Mutating a minibinder against Paenibacillus aquistagni thioredoxin

The target is thioredoxin from Paenibacillus aquistagni: MNEVSGEQVKAALREGTVLPLMDALYVYSPFCGTCRLAERLLEVVNESLPDCRLMKLNIMRHPDLAAQLRIKSVPCVIKWHSSHPEKQSKYIYAMHSVTHLYEELQGRFDQ

The starting design is a 91-residue minibinder: RRVEYDNHIFFVAPGGEFYFADVRGEVEVDDDDDDDDYELRLSLQIYRFDGDDYVFVDELEEEVEVEAENEDELFEAFLEAAHEAAERAVQ

Predicted structure:
């Protein structure tokens, strides 16, 4: 799972180019034990979903993005609408299992 | 049985300061009990961003009664209780 820079995310949000960059964003803190578990689950899901570009971001270095994206808690996965990136994205805070996360990320809004 | 939560939460105070809290929650769940009321034990360590680093602000523990019909609602109730406690603590 590839890391995206905070500046790339800010630029994509400003220019409406999120979808060329990523389909979903895993937002995490390196100091959060639950985030380590969530990352392991998401790495498995990422290997199983080649059609979903899943990127990750360390939110602790970007408080401005935490506010802009209205992140309430980490771990968190944000998934954008494939055909309407300006619409409200989906926020996934529950990291139950590989199966759960696979199902949440498998769906495409425009497919 | 005991359900445990461990999350980082984030919020912005009215003055514009950015905070995060390391929050832990603990609740006993009795599978034989269909009561929707739970006692949630919270432990929070709260930090403020000063532009460069996170600075420790406060630490607190509290018990809160929450209502939930399933595990997803219980997790949401935990997040809501954690946010309320942390935001109250920095006022």
């Amino acid at each position: 799972m590839n890391e995206v820079s905070g500046e790339q995310v800010k630029a994509a949000l400003r220019e409406g180019t999120v979808l060329p960059l990523m389909d979903a964003l895993y937002v995490y803190s390196p100091f959060c034990g639950t985030c380590r578990l969530a990352e392991r689950l998401l790495e498995v899901v990422n290997e199983s979903l080649p059609d979903c570009r899943l990127m990750k971001l360390n939110i602790m270095r970007h408080p401005d993005l935490a506010a802009q994206l209205r992140i309430k808690s980490v771990p968190c996965v944000i998934k954008w609408h494939s055909s309407h990136p300006e619409k409200q994205s989906k926020y996934i805070y529950a990291m139950h299992s590989v199966t759960h996360l696979y199902e949440e990320l498998q769906g495409r809004f425009d497919q | 049985r005991r359900v445990e939560y461990d999350n980082h939460i984030f919020f912005v105070a009215p003055g514009g300061e950015f905070y995060f809290a390391d929050v832990r929650g603990e609740v006993e769940v009795d599978d034989d009990d269909d009561d929707d009321d739970y006692e949630l034990r919270l432990s929070l360590q709260i930090y403020r961003f000063d532009g460069d680093d996170y600075v420790f602000v406060d630490e607190l523990e509290e018990e809160v009664e929450v209502e939930a019909e399933n595990e997803d609602e219980l997790f949401e109730a935990f997040l809501e209780a954690a946010h309320e406690a942390a935001e109250r603590a920095v006022q």

All structures and binding outcomes here are predicted by computation, and none is an experimental measurement.

The starting design serves as the first template, the design from which each variant is made and against which it is compared. The first mutation is H8M, in binder strand 1, where the histidine hydrogen-bonds to target S29 and lies against S29, F31, C32 and V74. Computed binding stays about level, and H8 is retained. Methionine gives up the S29 hydrogen bond and the C32 contact but keeps the backbone bonds to target S73 and V74, suggesting that nonpolar packing can stand in for the polar contact.

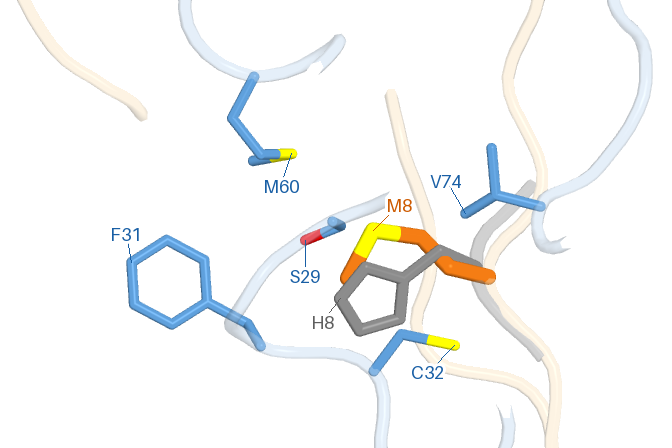
H8M beside target S29, F31, C32 and V74, with the old side chain gray, the new one orange and target residues blue. Only one of the repeated predictions is pictured each time, with dashes for its possible hydrogen bonds; the description keeps to bonds found in a majority of the models.

F10D changes a strand 1 phenylalanine that touches target I59, M60, I71, S73 and V74 while its backbone pairs with that of K72. Computed binding goes down sharply, so F10 stays. The variant cannot be placed reliably on the target. A likely cause is the cost of putting a charge against a largely hydrophobic patch, on top of losing the ring.

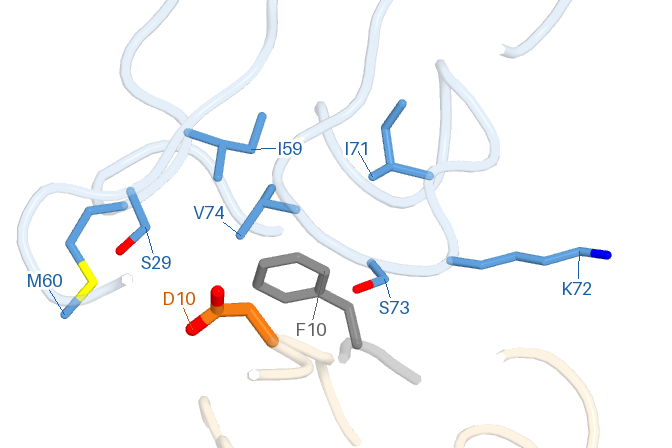
F10D with target I59, M60, I71, K72 and V74.

F10A cuts the same ring back to a methyl group. This is a poorer predicted binder, and it is set aside. Again no dependable bound arrangement emerges. Since alanine adds no charge, the ring's packing appears to matter in its own right.

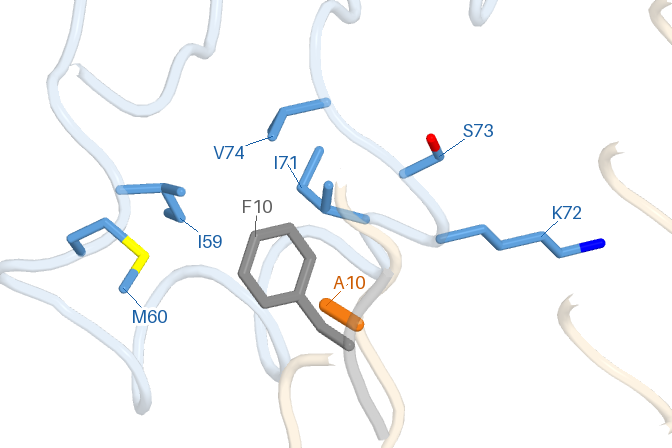
F10A among target I59, M60, I71 and V74.

In binder strand 3, F49 rests on target P63. With F49W, the modelled interface improves, and the variant becomes the template. Tryptophan keeps P63 and also reaches target R61, probably because its broader ring can span both residues.

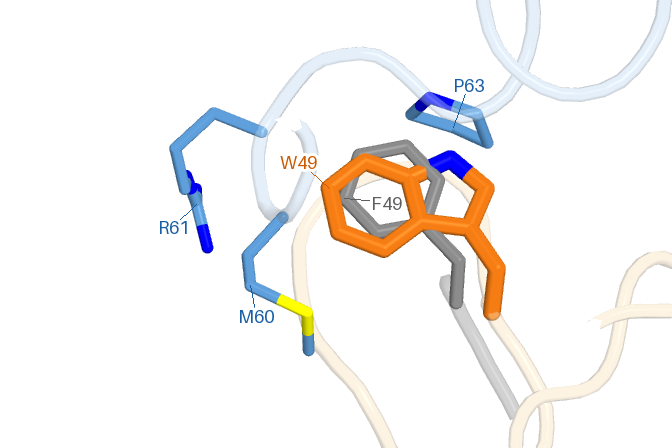
F49W next to target M60, R61 and P63.

The next variant combines F18Y, Y54K, E71H and D72E. Binder F18, in strand 2, touches target P63 and A66, and Y54, in strand 4, lies against target M60 and hydrogen-bonds to its backbone. In binder helix 1, E71 grazes target H96 and D72 hydrogen-bonds to it. The result is a much poorer predicted binder, and none of the mutations is kept. Y18 contacts target P63 and D64, while the other new residues make no lasting contact. Binder W49 picks up target M60, and H8 loses its bond to target S29. The lost interactions of Y54 and D72 are plausible causes, but their effects cannot be separated from the rest.

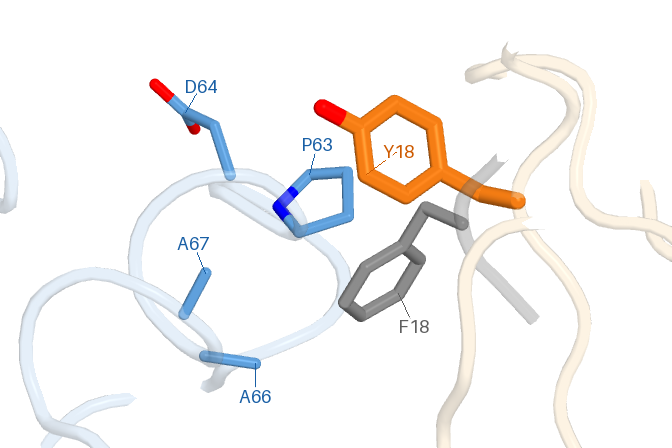
F18Y with target P63, D64, A66 and A67.

W49M replaces the ring lying across target R61 and P63 with a flexible chain. The modelled interface deteriorates greatly, and W49 remains. Methionine holds only P63, while binder F10 trades target I71 and S73 for A66. A slender side chain seems unable to replace the broad face of tryptophan.

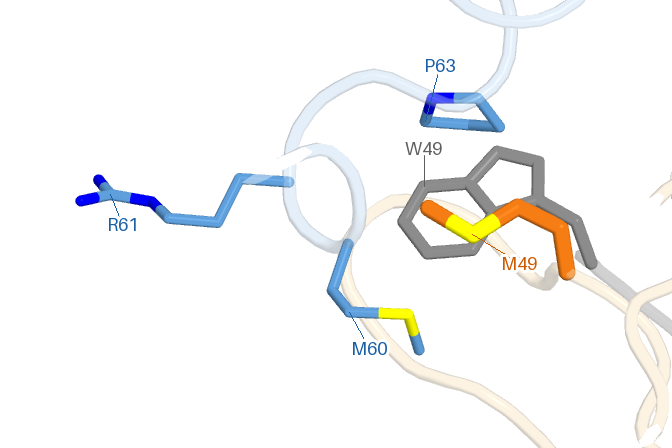
W49M near target M60, R61 and P63.

F20I alters a strand 2 residue whose ring meets target M60. Computed binding goes down, leaving the template unchanged. Isoleucine still touches M60, but binder F10 no longer does, so F20 may help organize the neighbouring packing around this methionine.

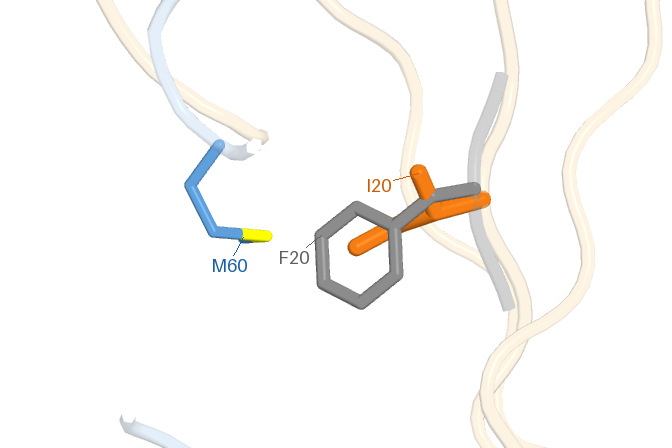
F20I alongside target M60.

H8F puts a nonpolar ring in place of the histidine that bonds to target S29 and touches F31, C32 and V74. Computed binding goes up substantially, and this variant is the new template. Phenylalanine gives up the S29 hydrogen bond, keeps the packing and backbone bonds, and extends to target M60. Binder F10 shifts from target I71 and S73 to A66, and binder F18 from target A66 to D64 and A67. Fuller coverage of the hydrophobic site probably outweighs the lost bond.

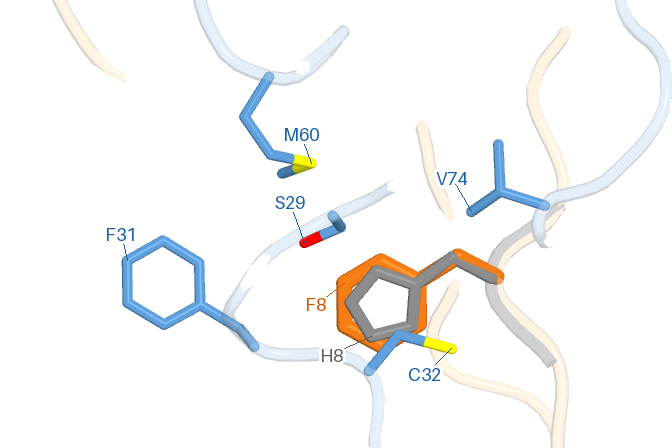
H8F among target S29, F31, C32, M60 and V74.

Q45L, Y54W, F78Y and L79G are made together. Binder Q45 in strand 3 and F78 in helix 1 have no persistent target contact. Y54 packs against target M60 and bonds to its backbone, and L79 in helix 1 touches target S73 and Y93. The variant is a better predicted binder, and all four mutations enter the template. W54 keeps both M60 interactions and adds target P63, whereas L45, Y78 and G79 do not steadily engage the target. Binder N7 and F8 lose their hydrogen bonds to target S73. The wider reach of W54 could explain the gain, although no mutation can be credited alone.

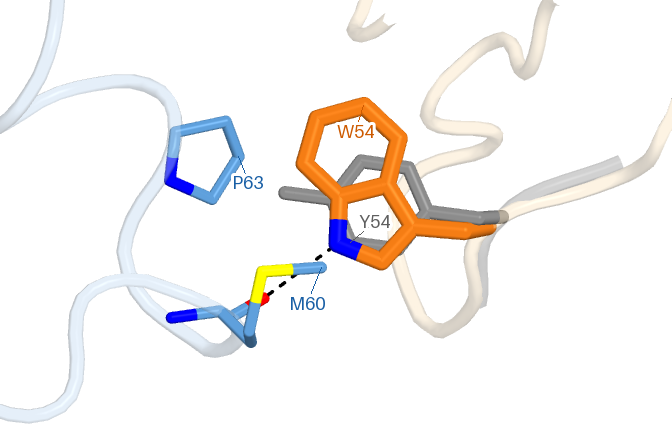
Y54W with target M60 and P63.

Binder F10 now touches target I59, M60, A66 and V74, and F10L swaps its ring for a branched hydrophobic chain. The modelled interface deteriorates, so F10 is retained. Leucine preserves the backbone pairing with target K72 but none of the packing. Binder D6 gains a hydrogen bond to target T34, while binder N7 and H83 lose theirs to target V74 and K72, and F18 leaves target A67. Hydrophobicity alone seems insufficient here without the ring's reach and shape.

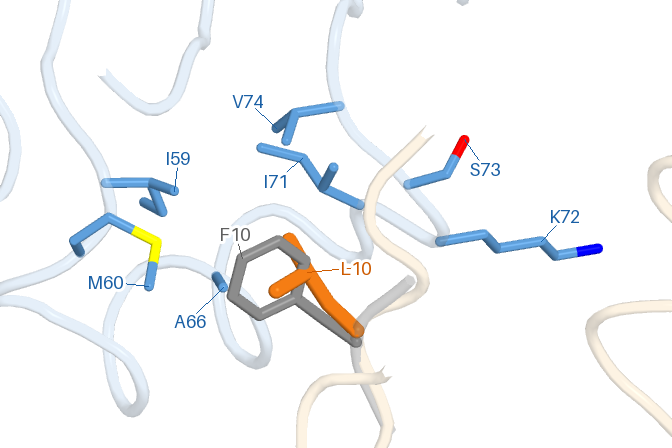
F10L beside target I59, M60, A66, K72 and V74.

F8W enlarges the ring that sits against target S29, F31, C32, M60 and V74. Computed binding goes down, and the mutation is dropped. Tryptophan touches the same residues, but binder N7 loses its bond to target V74, F10 loses target M60, and F18 loses target A67. The extra bulk may nudge the binder out of its close fit.

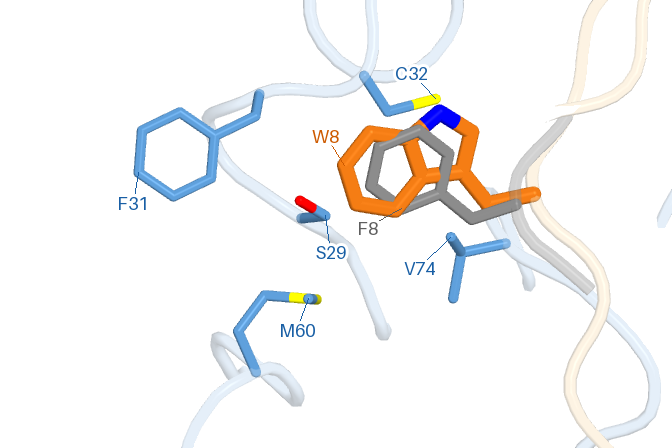
F8W with target S29, F31, C32, M60 and V74.

F8Y adds a hydroxyl to the same phenylalanine, with the same target neighbours. The modelled interface is essentially unchanged, and the template keeps F8. Tyrosine reproduces the contacts, including target M60, so the six-membered ring seems to do the work while the hydroxyl is simply tolerated.

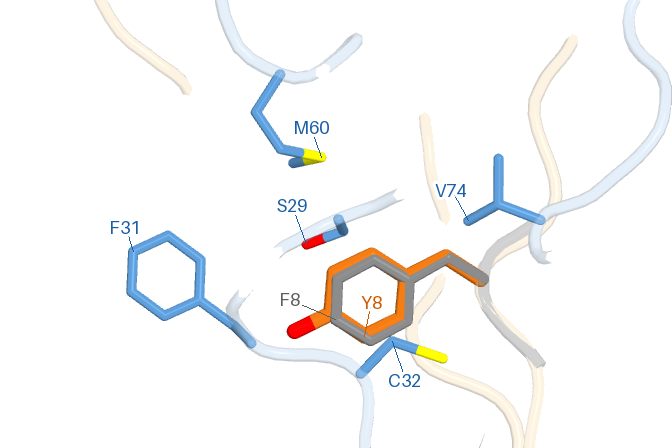
F8Y near target S29, F31, C32, M60 and V74.

W54V shrinks the strand 4 residue that covers target M60 and P63 and bonds to the M60 backbone. This gives a far poorer predicted binder, and W54 stays. No bound position can be assigned with confidence. Valine has neither a broad ring nor a side-chain hydrogen-bond donor, and either absence could contribute.

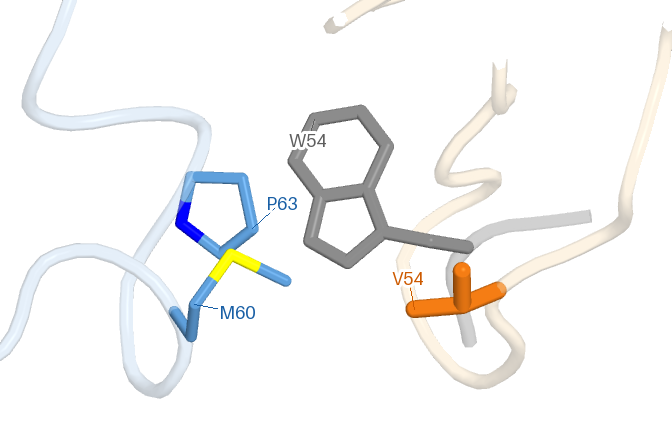
W54V next to target M60 and P63.

I9Q changes a strand 1 residue that only brushes target K72 and S73. Computed binding hardly moves, and the mutation is not carried forward. Glutamine is just as peripheral, which may explain the tolerance. Binder D6 gains a bond to target T34, N7 and H83 lose their bonds to the target backbone, and F18 loses target A67. The same shifts accompany F10L, suggesting that its decline comes mainly from the missing ring.

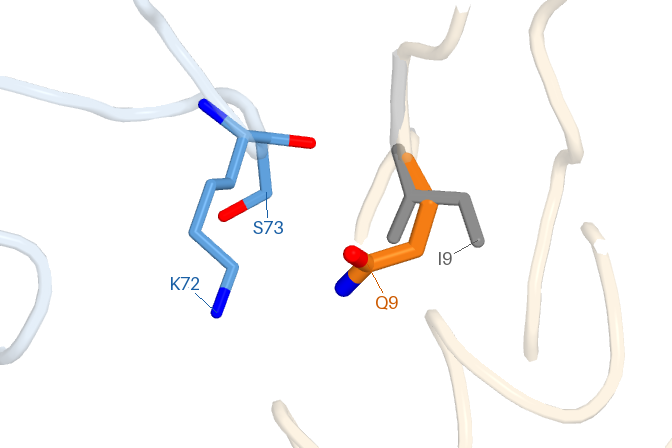
I9Q beside target K72 and S73.

F8H returns the starting histidine to the position where phenylalanine lies against target S29, F31, C32, M60 and V74. The modelled interface deteriorates, and F8 stays in the template. Histidine regains its hydrogen bond to S29 and keeps the backbone pairing with V74, but no longer reaches M60. This mirrors the H8F result and suggests that packing against the target methionine is worth more than the polar contact.

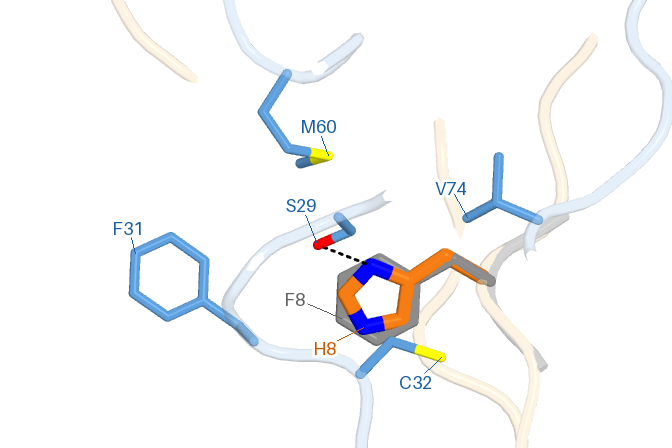
F8H among target S29, F31, C32, M60 and V74.

F18H replaces the strand 2 ring lying along target P63, D64 and A67. The variant is a comparable predicted binder, and F18 remains in the template. Histidine packs only against P63 and hydrogen-bonds to its backbone, while binder N7 loses its bond to target V74. The new polar contact may offset the reduced packing.

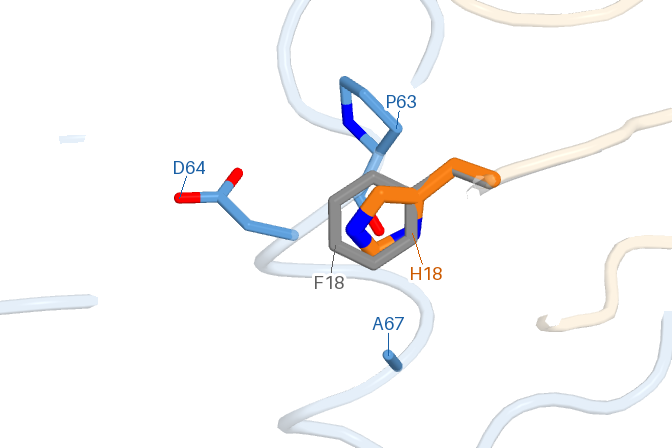
F18H with target P63, D64 and A67.

Another variant carries D6Y, F10L, F18A and D53E. The backbone of binder D6, in strand 1, bonds to target T34, and binder loop residue D53 forms a salt bridge with target R61. F10 covers target I59, M60, A66 and V74, and F18 covers target P63, D64 and A67. Computed binding goes down steeply, and the template stands. The complex is too uncertain for contacts to be read. F10L is unfavorable alone, and removing a second ring may compound it, though D6Y and D53E could also contribute.

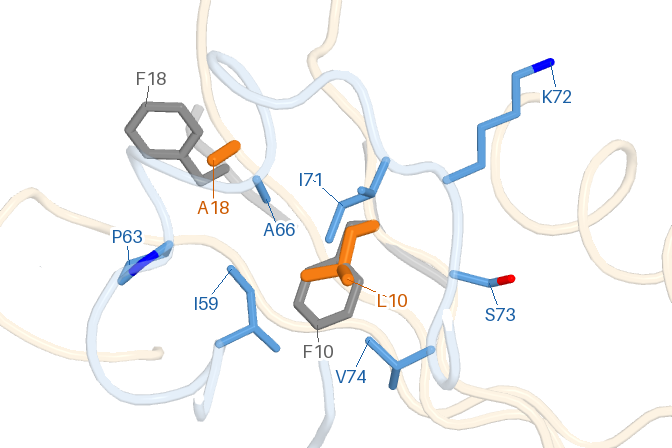
F10L and F18A with target I59, P63, A66, K72 and V74.

F10H, V12K, F18L and D52N change those same two rings, along with binder V12 in strand 1, which skims target A67, and binder loop residue D52, whose backbone bonds to target R61. The modelled interface deteriorates severely, and the variant is discarded. H10 keeps the contacts of F10 except target M60, L18 loses target A67, and K12 and N52 make no stable contact. Binder W49 and D53 also let go of target R61, and N7 loses its bond to target V74, although D6 gains one to target T34. Weaker engagement of M60 and R61 is a likely reason, but it cannot be traced to one mutation.

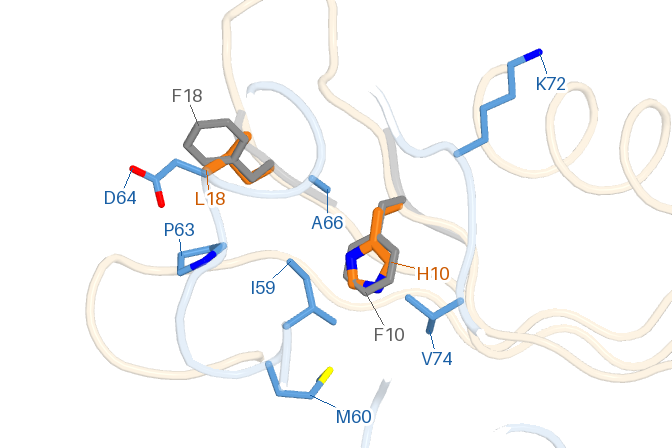
F10H and F18L among target I59, M60, P63, D64, A66 and V74.

W49L puts leucine where the strand 3 tryptophan spans target R61 and P63. Computed binding goes down by a wide margin, so W49 is kept. Leucine touches only P63. Binder D52 and D53 lose their hydrogen bond and salt bridge to target R61, and F18 loses target A67. The tryptophan may therefore help hold the arginine where the binder's loop can engage it.

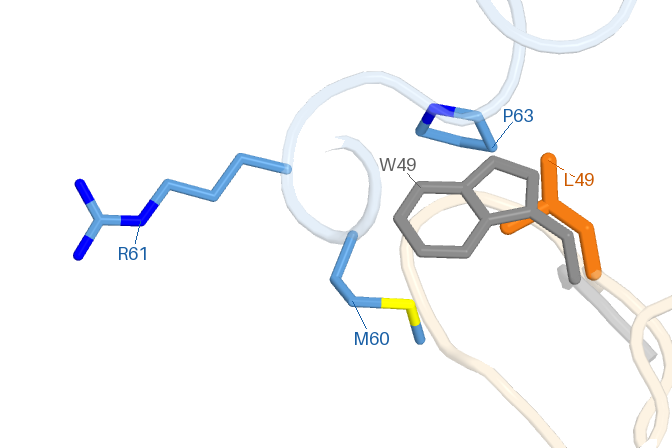
W49L beside target M60, R61 and P63.

The best design overall carries H8F, Q45L, F49W, Y54W, F78Y and L79G. It is a far better predicted binder than the starting design, and its interface is modelled with confidence.

Its sequence is: RRVEYDNFIFFVAPGGEFYFADVRGEVEVDDDDDDDDYELRLSLLIYRWDGDDWVFVDELEEEVEVEAENEDELFEAYGEAAHEAAERAVQ

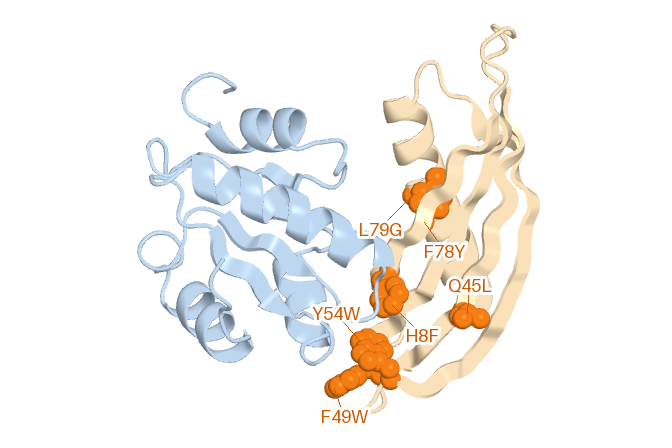
The whole final complex, with the target pale blue, the binder pale orange and side chains that differ from the start as orange spheres.

The predictions favor a binder whose first strand pairs with the target backbone at K72 and V74 and whose aromatic side chains gather around target M60 and P63. Binder position 8 is best served by phenylalanine or tyrosine, which reach from target F31 and C32 to M60. Histidine and methionine miss M60, and tryptophan appears too bulky. Binder position 10 favors phenylalanine against target I59, M60, A66 and V74, and position 20 prefers phenylalanine to isoleucine.

At binder position 49, the predictions favor tryptophan across target R61 and P63, with binder D52 and D53 engaging the same arginine. Position 54 appears to suit a large aromatic that can donate a hydrogen bond to the target M60 backbone. There is more freedom at binder position 9, which accepts glutamine, and at 18, which accepts histidine. The changes to avoid are aspartate at position 10 and smaller aliphatic side chains in place of the rings at 10, 20, 49 and 54, even when the replacement is hydrophobic.